An aspartate sits in a loop just beyond a short strand, between two helices, on the surface of a bacterial cytokinin riboside 5'-monophosphate phosphoribohydrolase. The binder modelled against this patch is a nanobody. All structures and all changes in binding described here are computed, and none has been confirmed by measurement.

Target sequence: MSLVTVGAELLSAKERLQNFKNNVTIFGSARIQESDPIYTDAYRLGKELSNAGYNVFTGGGPGIMSASNKGSYEGKSKSIGLNIELPNEQSSNPYLDENITFNYFFSRKVMLVKYSSACIYFPGGYGTADELMEVLTLMQTRKMNKVPIILYDSKFWSSLLSWIEQTVDKSYVNREHFELIKVVDSIEEIMTIVESEVCL

Starting nanobody: EVQLVESGGGQVETGGSLRLSCQASGSLGPLIKVAWFRQRPGKEREFVATITFLGSSITYGSSVKGRFTISRDNAKSTVYLQMNSLKPEDTAVYYCYAVYENHESWGQGTQVTVSS

A model of the two together, with the target as the first chain:
Amino acid sequence: MSLVTVGAELLSAKERLQNFKNNVTIFGSARIQESDPIYTDAYRLGKELSNAGYNVFTGGGPGIMSASNKGSYEGKSKSIGLNIELPNEQSSNPYLDENITFNYFFSRKVMLVKYSSACIYFPGGYGTADELMEVLTLMQTRKMNKVPIILYDSKFWSSLLSWIEQTVDKSYVNREHFELIKVVDSIEEIMTIVESEVCL
Amino acid sequence: EVQLVESGGGQVETGGSLRLSCQASGSLGPLIKVAWFRQRPGKEREFVATITFLGSSITYGSSVKGRFTISRDNAKSTVYLQMNSLKPEDTAVYYCYAVYENHESWGQGTQVTVSS
Repeated sequence: MSLVTVGAELLSAKERLQNFKNNVTIFGSARIQESDPIYTDAYRLGKELSNAGYNVFTGGGPGIMSASNKGSYEGKSKSIGLNIELPNEQSSNPYLDENITFNYFFSRKVMLVKYSSACIYFPGGYGTADELMEVLTLMQTRKMNKVPIILYDSKFWSSLLSWIEQTVDKSYVNREHFELIKVVDSIEEIMTIVESEVCL
Repeated sequence: EVQLVESGGGQVETGGSLRLSCQASGSLGPLIKVAWFRQRPGKEREFVATITFLGSSITYGSSVKGRFTISRDNAKSTVYLQMNSLKPEDTAVYYCYAVYENHESWGQGTQVTVSS
């Protein structure tokens, strides 16, 4: 890994992304099939966000990312994918107005949130949880501006939220660090939060 | 499993007020969130208000924001929905919904009727 190559990759991404405003980043499982109702939810959200004037950022891959990008692509605003280059594998979904390919996961991880005005987390695995914990840590330590953090599907996230409550109860973190967390079960709730917190 | 019992529904004139109650069968402490949903005649169930206990986060549906207030009383294990400035379009069955670790519960619903 070359530090010069990493720096060049970050600067190139900055040049392409810095002028996109009012961006909403959507995270979720890469494994969700089109037949899953949650795919339909992500697609509808992407379309409603785009038609309301918000750009949609994802990791550019399949599943929730593809659904969200497809909805946004069909709407009035921009659909953006921040992809990862993988040997012997095509990771990009076909629903992108802008596609930026990273060689390094950590560069992609940084850029997924750097220009985001809101972060939305659909059900997912370790990668989705990793992105959530990164944003919580960055906001707790004031290394990122406070933005709404929206967890979609309260039952799915319930065990994680119970664990977070334990960390507060034991004073490992302060309760006010989580005042921006919204737990929702409908697209209408998401749109209400985004439109009130991310003014165009 | 947590059981939820709604009460406080009824008939009221346009511009009036009602207070709905959702009493949980145990302490509110294990709950992650409590929400109110409603189903208007011939419509799908829609979001009304949510209180998330972590971070004390409250969210209202756009049609009720400024008129409805969600609150809780831990001693009574109860979540309230104060509904002011009621309109005929607020006529619906109102449902209480709670989430706790790996579980969810719905109440049976309470009818609210707002007359012209």

Numbering is sequential along each chain, with no antibody scheme. Every residue below numbered above 150, including that aspartate, D185, is the target's, and the others are the binder's. Each mutant is built on and compared with the template, the best design up to that point.

What does G55N + T59D + N102F do to the starting design? In CDR2, G55 only grazes target R175, F178 and E179, and T59 rests on I193. In CDR3, N102 hydrogen-bonds to S159 and, through its backbone, to S158.

Predicted binding is improved, and this mutant becomes the template. N55 hydrogen-bonds to the backbone of F178 and I181, D59 forms a salt bridge with K182, and F102 lies against S159 while keeping the bond to S158. Elsewhere, the L54 backbone bonds to R175 and Y97 meets D185. The new polar pairings plausibly help, though no replacement can be credited alone.

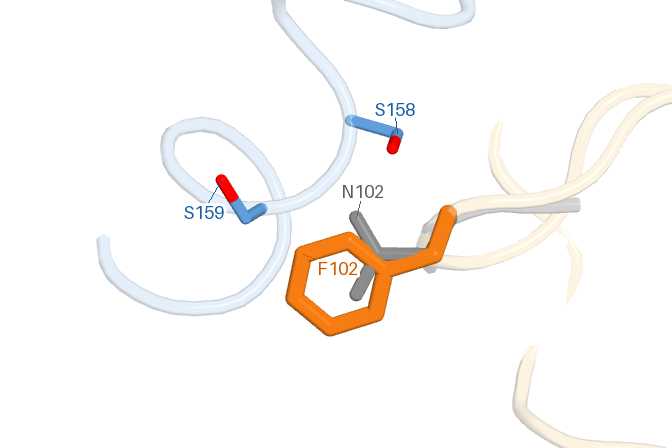
N102F beside target S158 and S159, with the old side chain gray, the new one orange and target residues blue. Dashes in these pictures mark polar contacts in a single prediction; the description keeps to bonds found in a majority of the models.

How does K33M + E101K fare? K33 in CDR1 bonds to the V183 backbone and forms salt bridges with D185 and E189. E101 in CDR3 touches S159 and hydrogen-bonds to S162.

Predicted binding is greatly reduced, and the mutant cannot be placed reliably on the target. Methionine has a similar reach to lysine but no charge to offer the acidic residues. That is a likely cost, although the charge reversal at 101 may also matter.

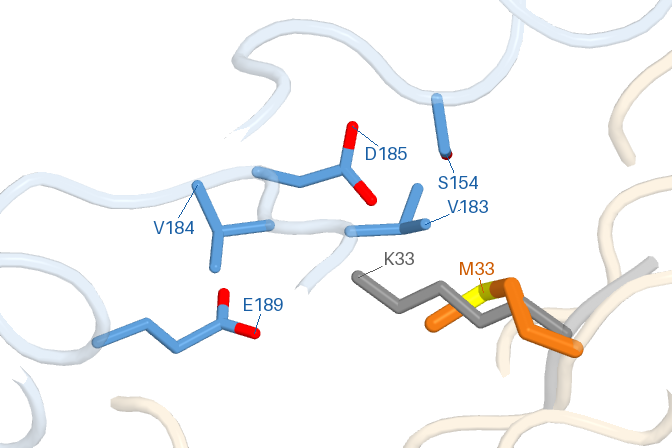
K33M near target V183, D185 and E189.

What about I32V + Y97H + E101H? I32 in CDR1 lies against S158 and L161, Y97 in CDR3 against D185, and E101 against S159 and S162.

The result is a steep reduction in predicted binding, with no trustworthy model of the complex. Valine may fall short of L161, and the histidines may fit their polar neighbours less well, but these effects cannot be separated.

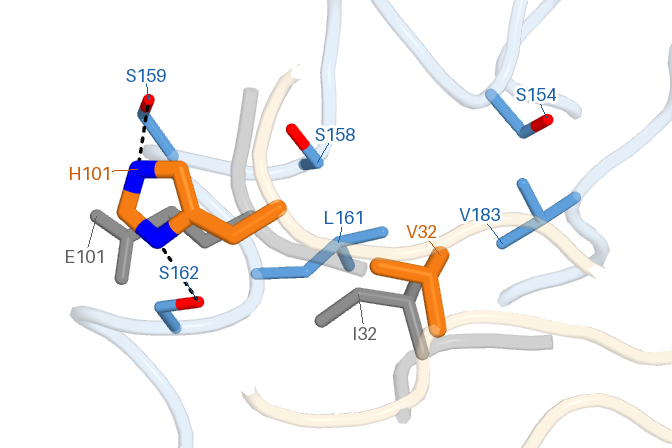
E101H and I32V near target S158, S159, L161 and S162.

Where does N55I + Y97R lead? N55 bonds to the backbone of F178 and I181, while Y97 touches D185.

Predicted binding is sharply reduced, and the docking is uncertain. Isoleucine's side chain cannot make hydrogen bonds. Arginine might seem a good partner for D185, but it could crowd the binder's K33, which already pairs with that aspartate.

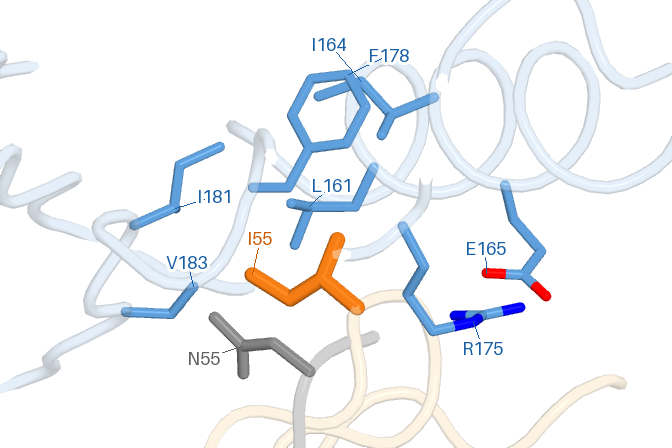
N55I near target R175, F178 and I181.

What follows from I32R + L54R? I32 contacts S158 and L161. L54 in CDR2 nestles against I164, E165 and F178, with its backbone bonded to R175.

No dependable complex emerges, and predicted binding is much reduced. Both replacements bring a long, charged side chain to partly hydrophobic surface, where shedding water probably costs more than it returns.

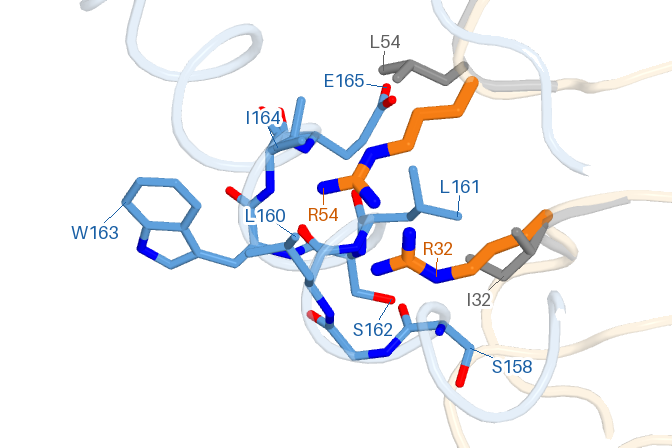
L54R and I32R near target S158, L161, I164 and E165.

How does the template respond to N55D + V99T + E101P? N55 bonds to the target backbone, V99 in CDR3 touches S154, and E101 meets S159 and S162.

Predicted binding is reduced by a wide margin, leaving the binder's position unresolved. Aspartate resembles asparagine in shape but cannot donate a hydrogen bond to a backbone carbonyl. Threonine makes position 99 more polar, and proline could distort CDR3. Any of these may contribute.

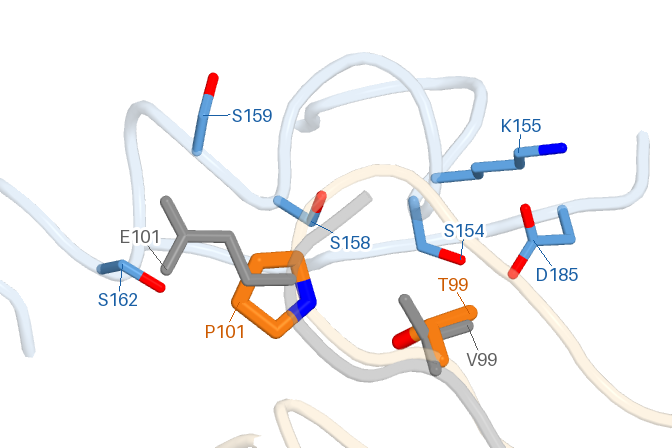
E101P and V99T near target S154, S158, S159 and S162.

What is the effect of Y97A + E101T? These CDR3 residues contact D185 and the S159 and S162 pair, respectively.

Here predicted binding is heavily reduced, without a credible docked structure. Both side chains shrink, so the loop may lose its reach to the target or some of its own support.

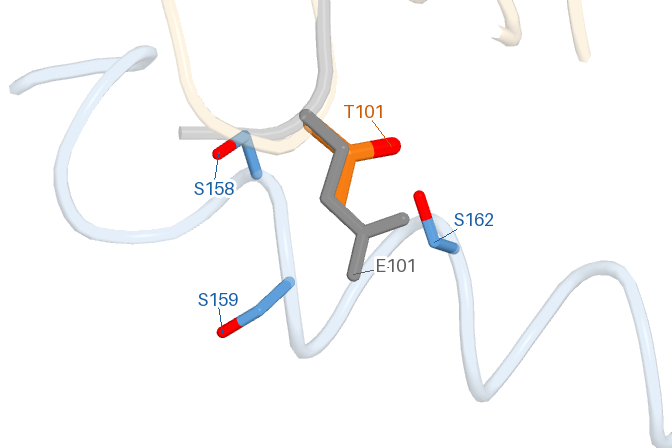
E101T near target S158, S159 and S162.

What happens with L54N + V99H + E104F? L54 covers I164, E165 and F178, V99 touches S154, and E104 in CDR3 lies against K155.

A large reduction in predicted binding follows, and the arrangement of the chains is in doubt. Asparagine is probably a poor match for the hydrophobic patch, histidine adds bulk near S154, and phenylalanine removes a negative charge beside a lysine.

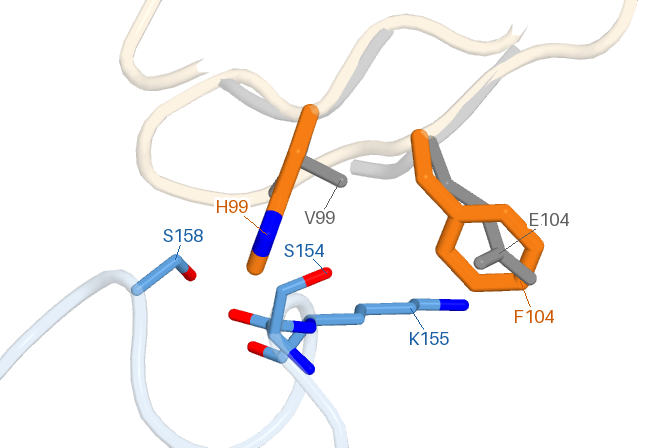
V99H and E104F near target S154, K155 and S158.

How does P30S + K33R compare? P30 in CDR1 has no consistent contact with the target. K33 engages V183, D185 and E189.

Predicted binding is improved, and both replacements pass into the template. S30 still has no regular partner, while R33 keeps the lysine's contacts. Elsewhere, framework F47 reaches E188, N55 adds a bond to the E179 backbone, and E104 forms a salt bridge with K155. Arginine's broad guanidinium group may span the acidic residues better, or removing proline may let CDR1 settle differently.

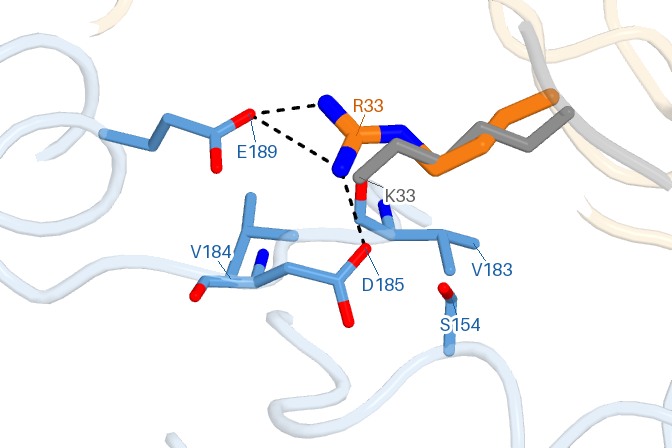
K33R near target V183, D185 and E189.

What comes of R33H + L54Y + F102E? R33 bridges to D185 and E189, L54 sits against I164 and F178, and F102 rests on S159.

Predicted binding is strongly reduced, and the model settles on no clear placement. Histidine is shorter than arginine and mostly uncharged, so it probably cannot sustain the salt bridges. The larger residue at 54 and the lost ring at 102 may add to the cost.

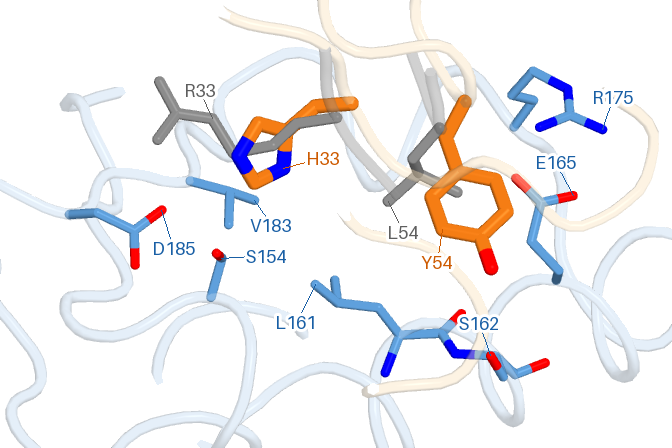
L54Y and R33H near target E165, R175, V183 and D185.

And R33F + H103E + E104N? R33 pairs with D185 and E189. In CDR3, H103 just brushes K155, while E104 forms a salt bridge with it.

The complex is poorly defined, with predicted binding greatly reduced. Phenylalanine offers the carboxylates neither charge nor hydrogen bonds, and shifting the glutamate from 104 to 103 evidently does not rescue the combination.

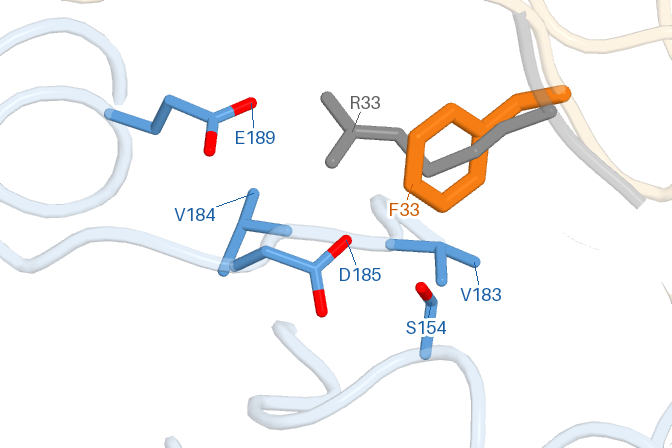
R33F near target V183, D185 and E189.

What does R33Y + L54F + F102D bring? The original residues meet D185 and E189, the patch around I164 and F178, and S158 and S159, respectively.

It brings a severe reduction in predicted binding and no reliable structure. Tyrosine can donate a hydrogen bond but lacks the positive charge. Phenylalanine keeps position 54 hydrophobic, though its own effect is obscured by the other replacements, including the acid at 102.

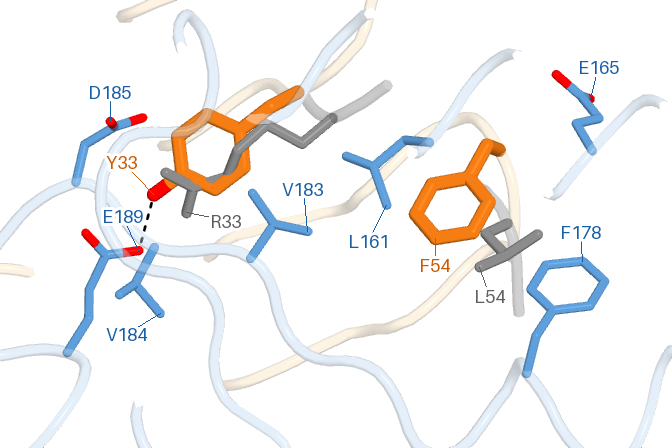
L54F and R33Y near target E165, F178, D185 and E189.

How should R33T + L54I + V99I turn out? R33 reaches V183, D185 and E189, L54 contacts I164, E165 and F178, and V99 touches S154.

Predicted binding is far reduced, and the binding geometry is unclear. The isoleucine replacements are chemically mild, so suspicion falls on the short, neutral threonine, although altered branching at 54 or extra bulk at 99 could also interfere.

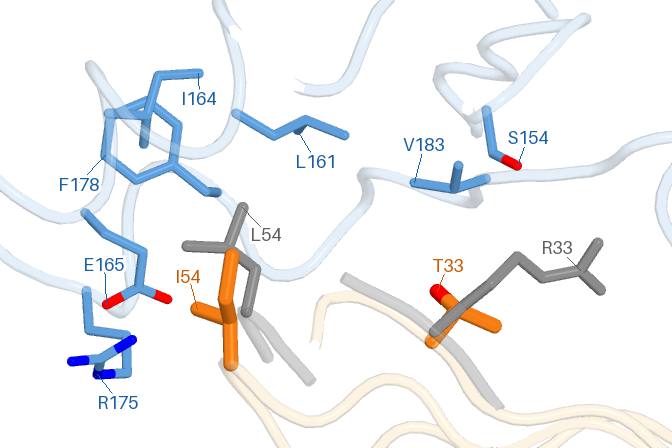
L54I and R33T near target I164, F178 and V183.

What is the outcome of T52L + F102Y? T52 in CDR2 touches V183. F102 lies on S159 and bonds through its backbone to S158.

With this pair, predicted binding is improved, and the mutant takes over as the template. L52 covers I181 as well as V183, while Y102 keeps the same contacts. R33 gains a hydrogen bond to S154, though F47 leaves E188 and the salt bridge between E104 and K155 lapses. Wider hydrophobic coverage of the strand is a plausible reason, but the tyrosine may share the credit.

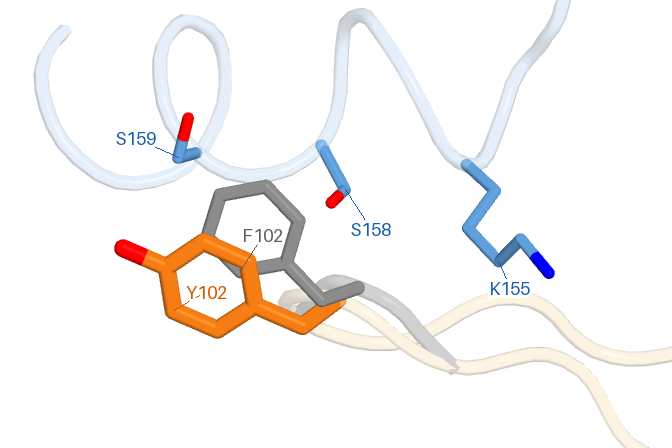
F102Y near target K155, S158 and S159.

Next, what does N55A + S57H do? N55 bonds to the backbone of F178, E179 and I181, and its CDR2 neighbour S57 hydrogen-bonds to K182.

Predicted binding is drastically reduced, with no convincing fit to the target. Alanine cannot reproduce the amide's hydrogen bonds, and histidine may be too bulky beside K182.

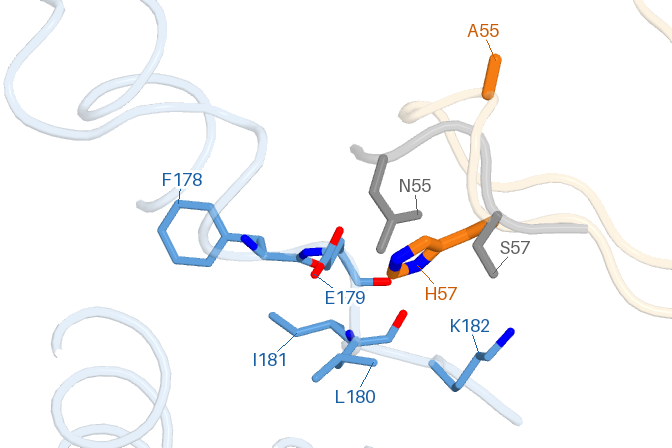
N55A and S57H near target F178, E179, I181 and K182.

How does N55I + E101R perform? N55 holds the target backbone around E179, and E101 lies against S159 and S162.

Again, predicted binding is much reduced. I55 touches E165 and bonds through its own backbone to R175, leaving the former partners behind, while R101 bonds to S158. I32 moves from L161 toward S154 and K155, and R33 loses its bond to S154. The binder appears to shift, so the new contacts probably come at the expense of a better fit.

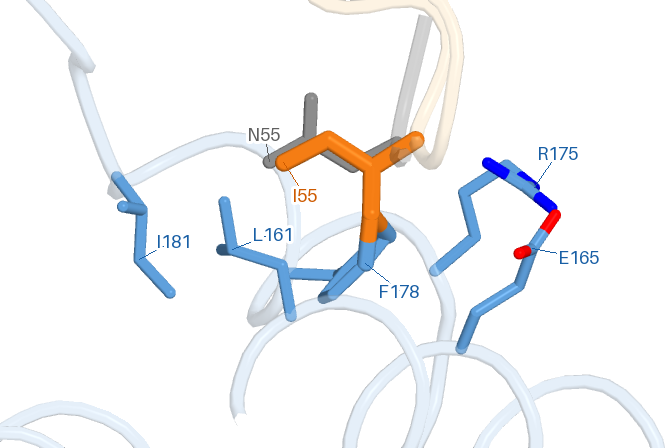
N55I near target E165, R175, F178 and I181.

What changes with L52R + E101V? L52 covers I181 and V183, and E101 contacts S159 and S162.

Predicted binding is reduced. R52 lies along K182 and V183 and bonds to the V183 backbone, a bond that R33 loses along with the one to S154. V101 only skims K155 and S158, and I32 slips off L161. The new arginine may compete with R33, while valine seems too short to replace the glutamate.

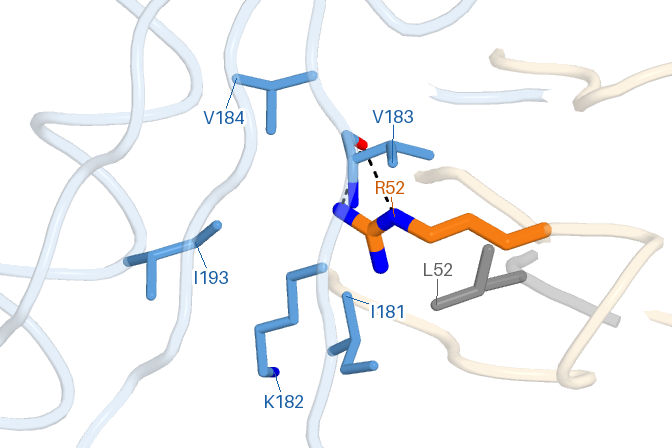
L52R near target I181, K182 and V183.

What results from N55Y + S57G? N55 bonds to the backbone of F178, E179 and I181, and S57 to K182.

The mutant shows reduced predicted binding. Y55 still bonds to the backbone of E179 and I181 and lies against R175, F178 and E179, but G57 has no lasting contact. E104 regains its salt bridge with K155, and Y97 loses a hydrogen bond to D185. Tyrosine may be a workable substitute, with the missing serine responsible for the loss, but the pair does not settle that.

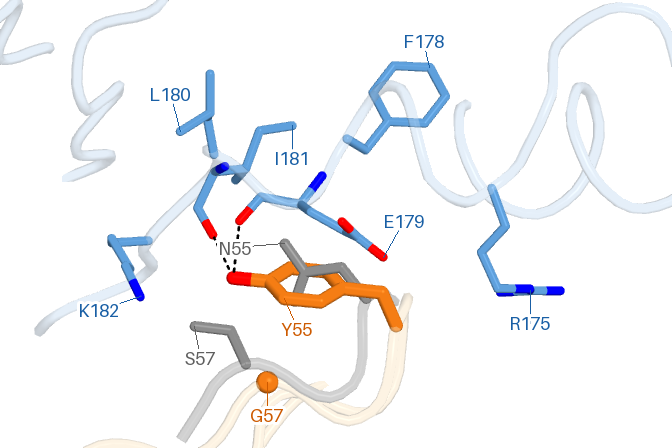
N55Y and S57G near target R175, F178, E179, I181 and K182.

The best design overall carries P30S + K33R + T52L + G55N + T59D + N102Y. Its predicted binding is greatly improved over the start, and its interface is modelled with confidence.

Final nanobody: EVQLVESGGGQVETGGSLRLSCQASGSLGSLIRVAWFRQRPGKEREFVATILFLNSSIDYGSSVKGRFTISRDNAKSTVYLQMNSLKPEDTAVYYCYAVYEYHESWGQGTQVTVSS

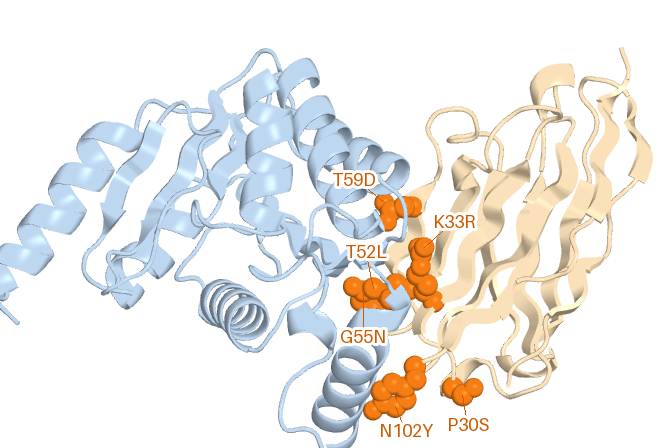
The final complex, with the target pale blue, the binder pale orange and side chains that differ from the start as orange spheres.

The predictions favor a long, positive side chain at binder position 33, reaching target D185, E189 and the V183 backbone. They favor aliphatic residues at 32, 52 and 54, against L161, the strand's I181 and V183, and the patch of I164 and F178. Position 55 is best served by a hydrogen-bond donor such as asparagine for the backbone of F178, E179 and I181, with S57 and D59 attending to K182. In CDR3, the preferred set is Y97 against D185, V99 against S154, and E101 and an aromatic residue at 102 along the serine-rich helix.

The predictions disfavor removing the charge at 33, putting arginine on the hydrophobic patches, stripping the donor from 55, and replacing E101. Because every mutant combines replacements, these preferences are inferred from patterns across the mutants rather than established for any single position.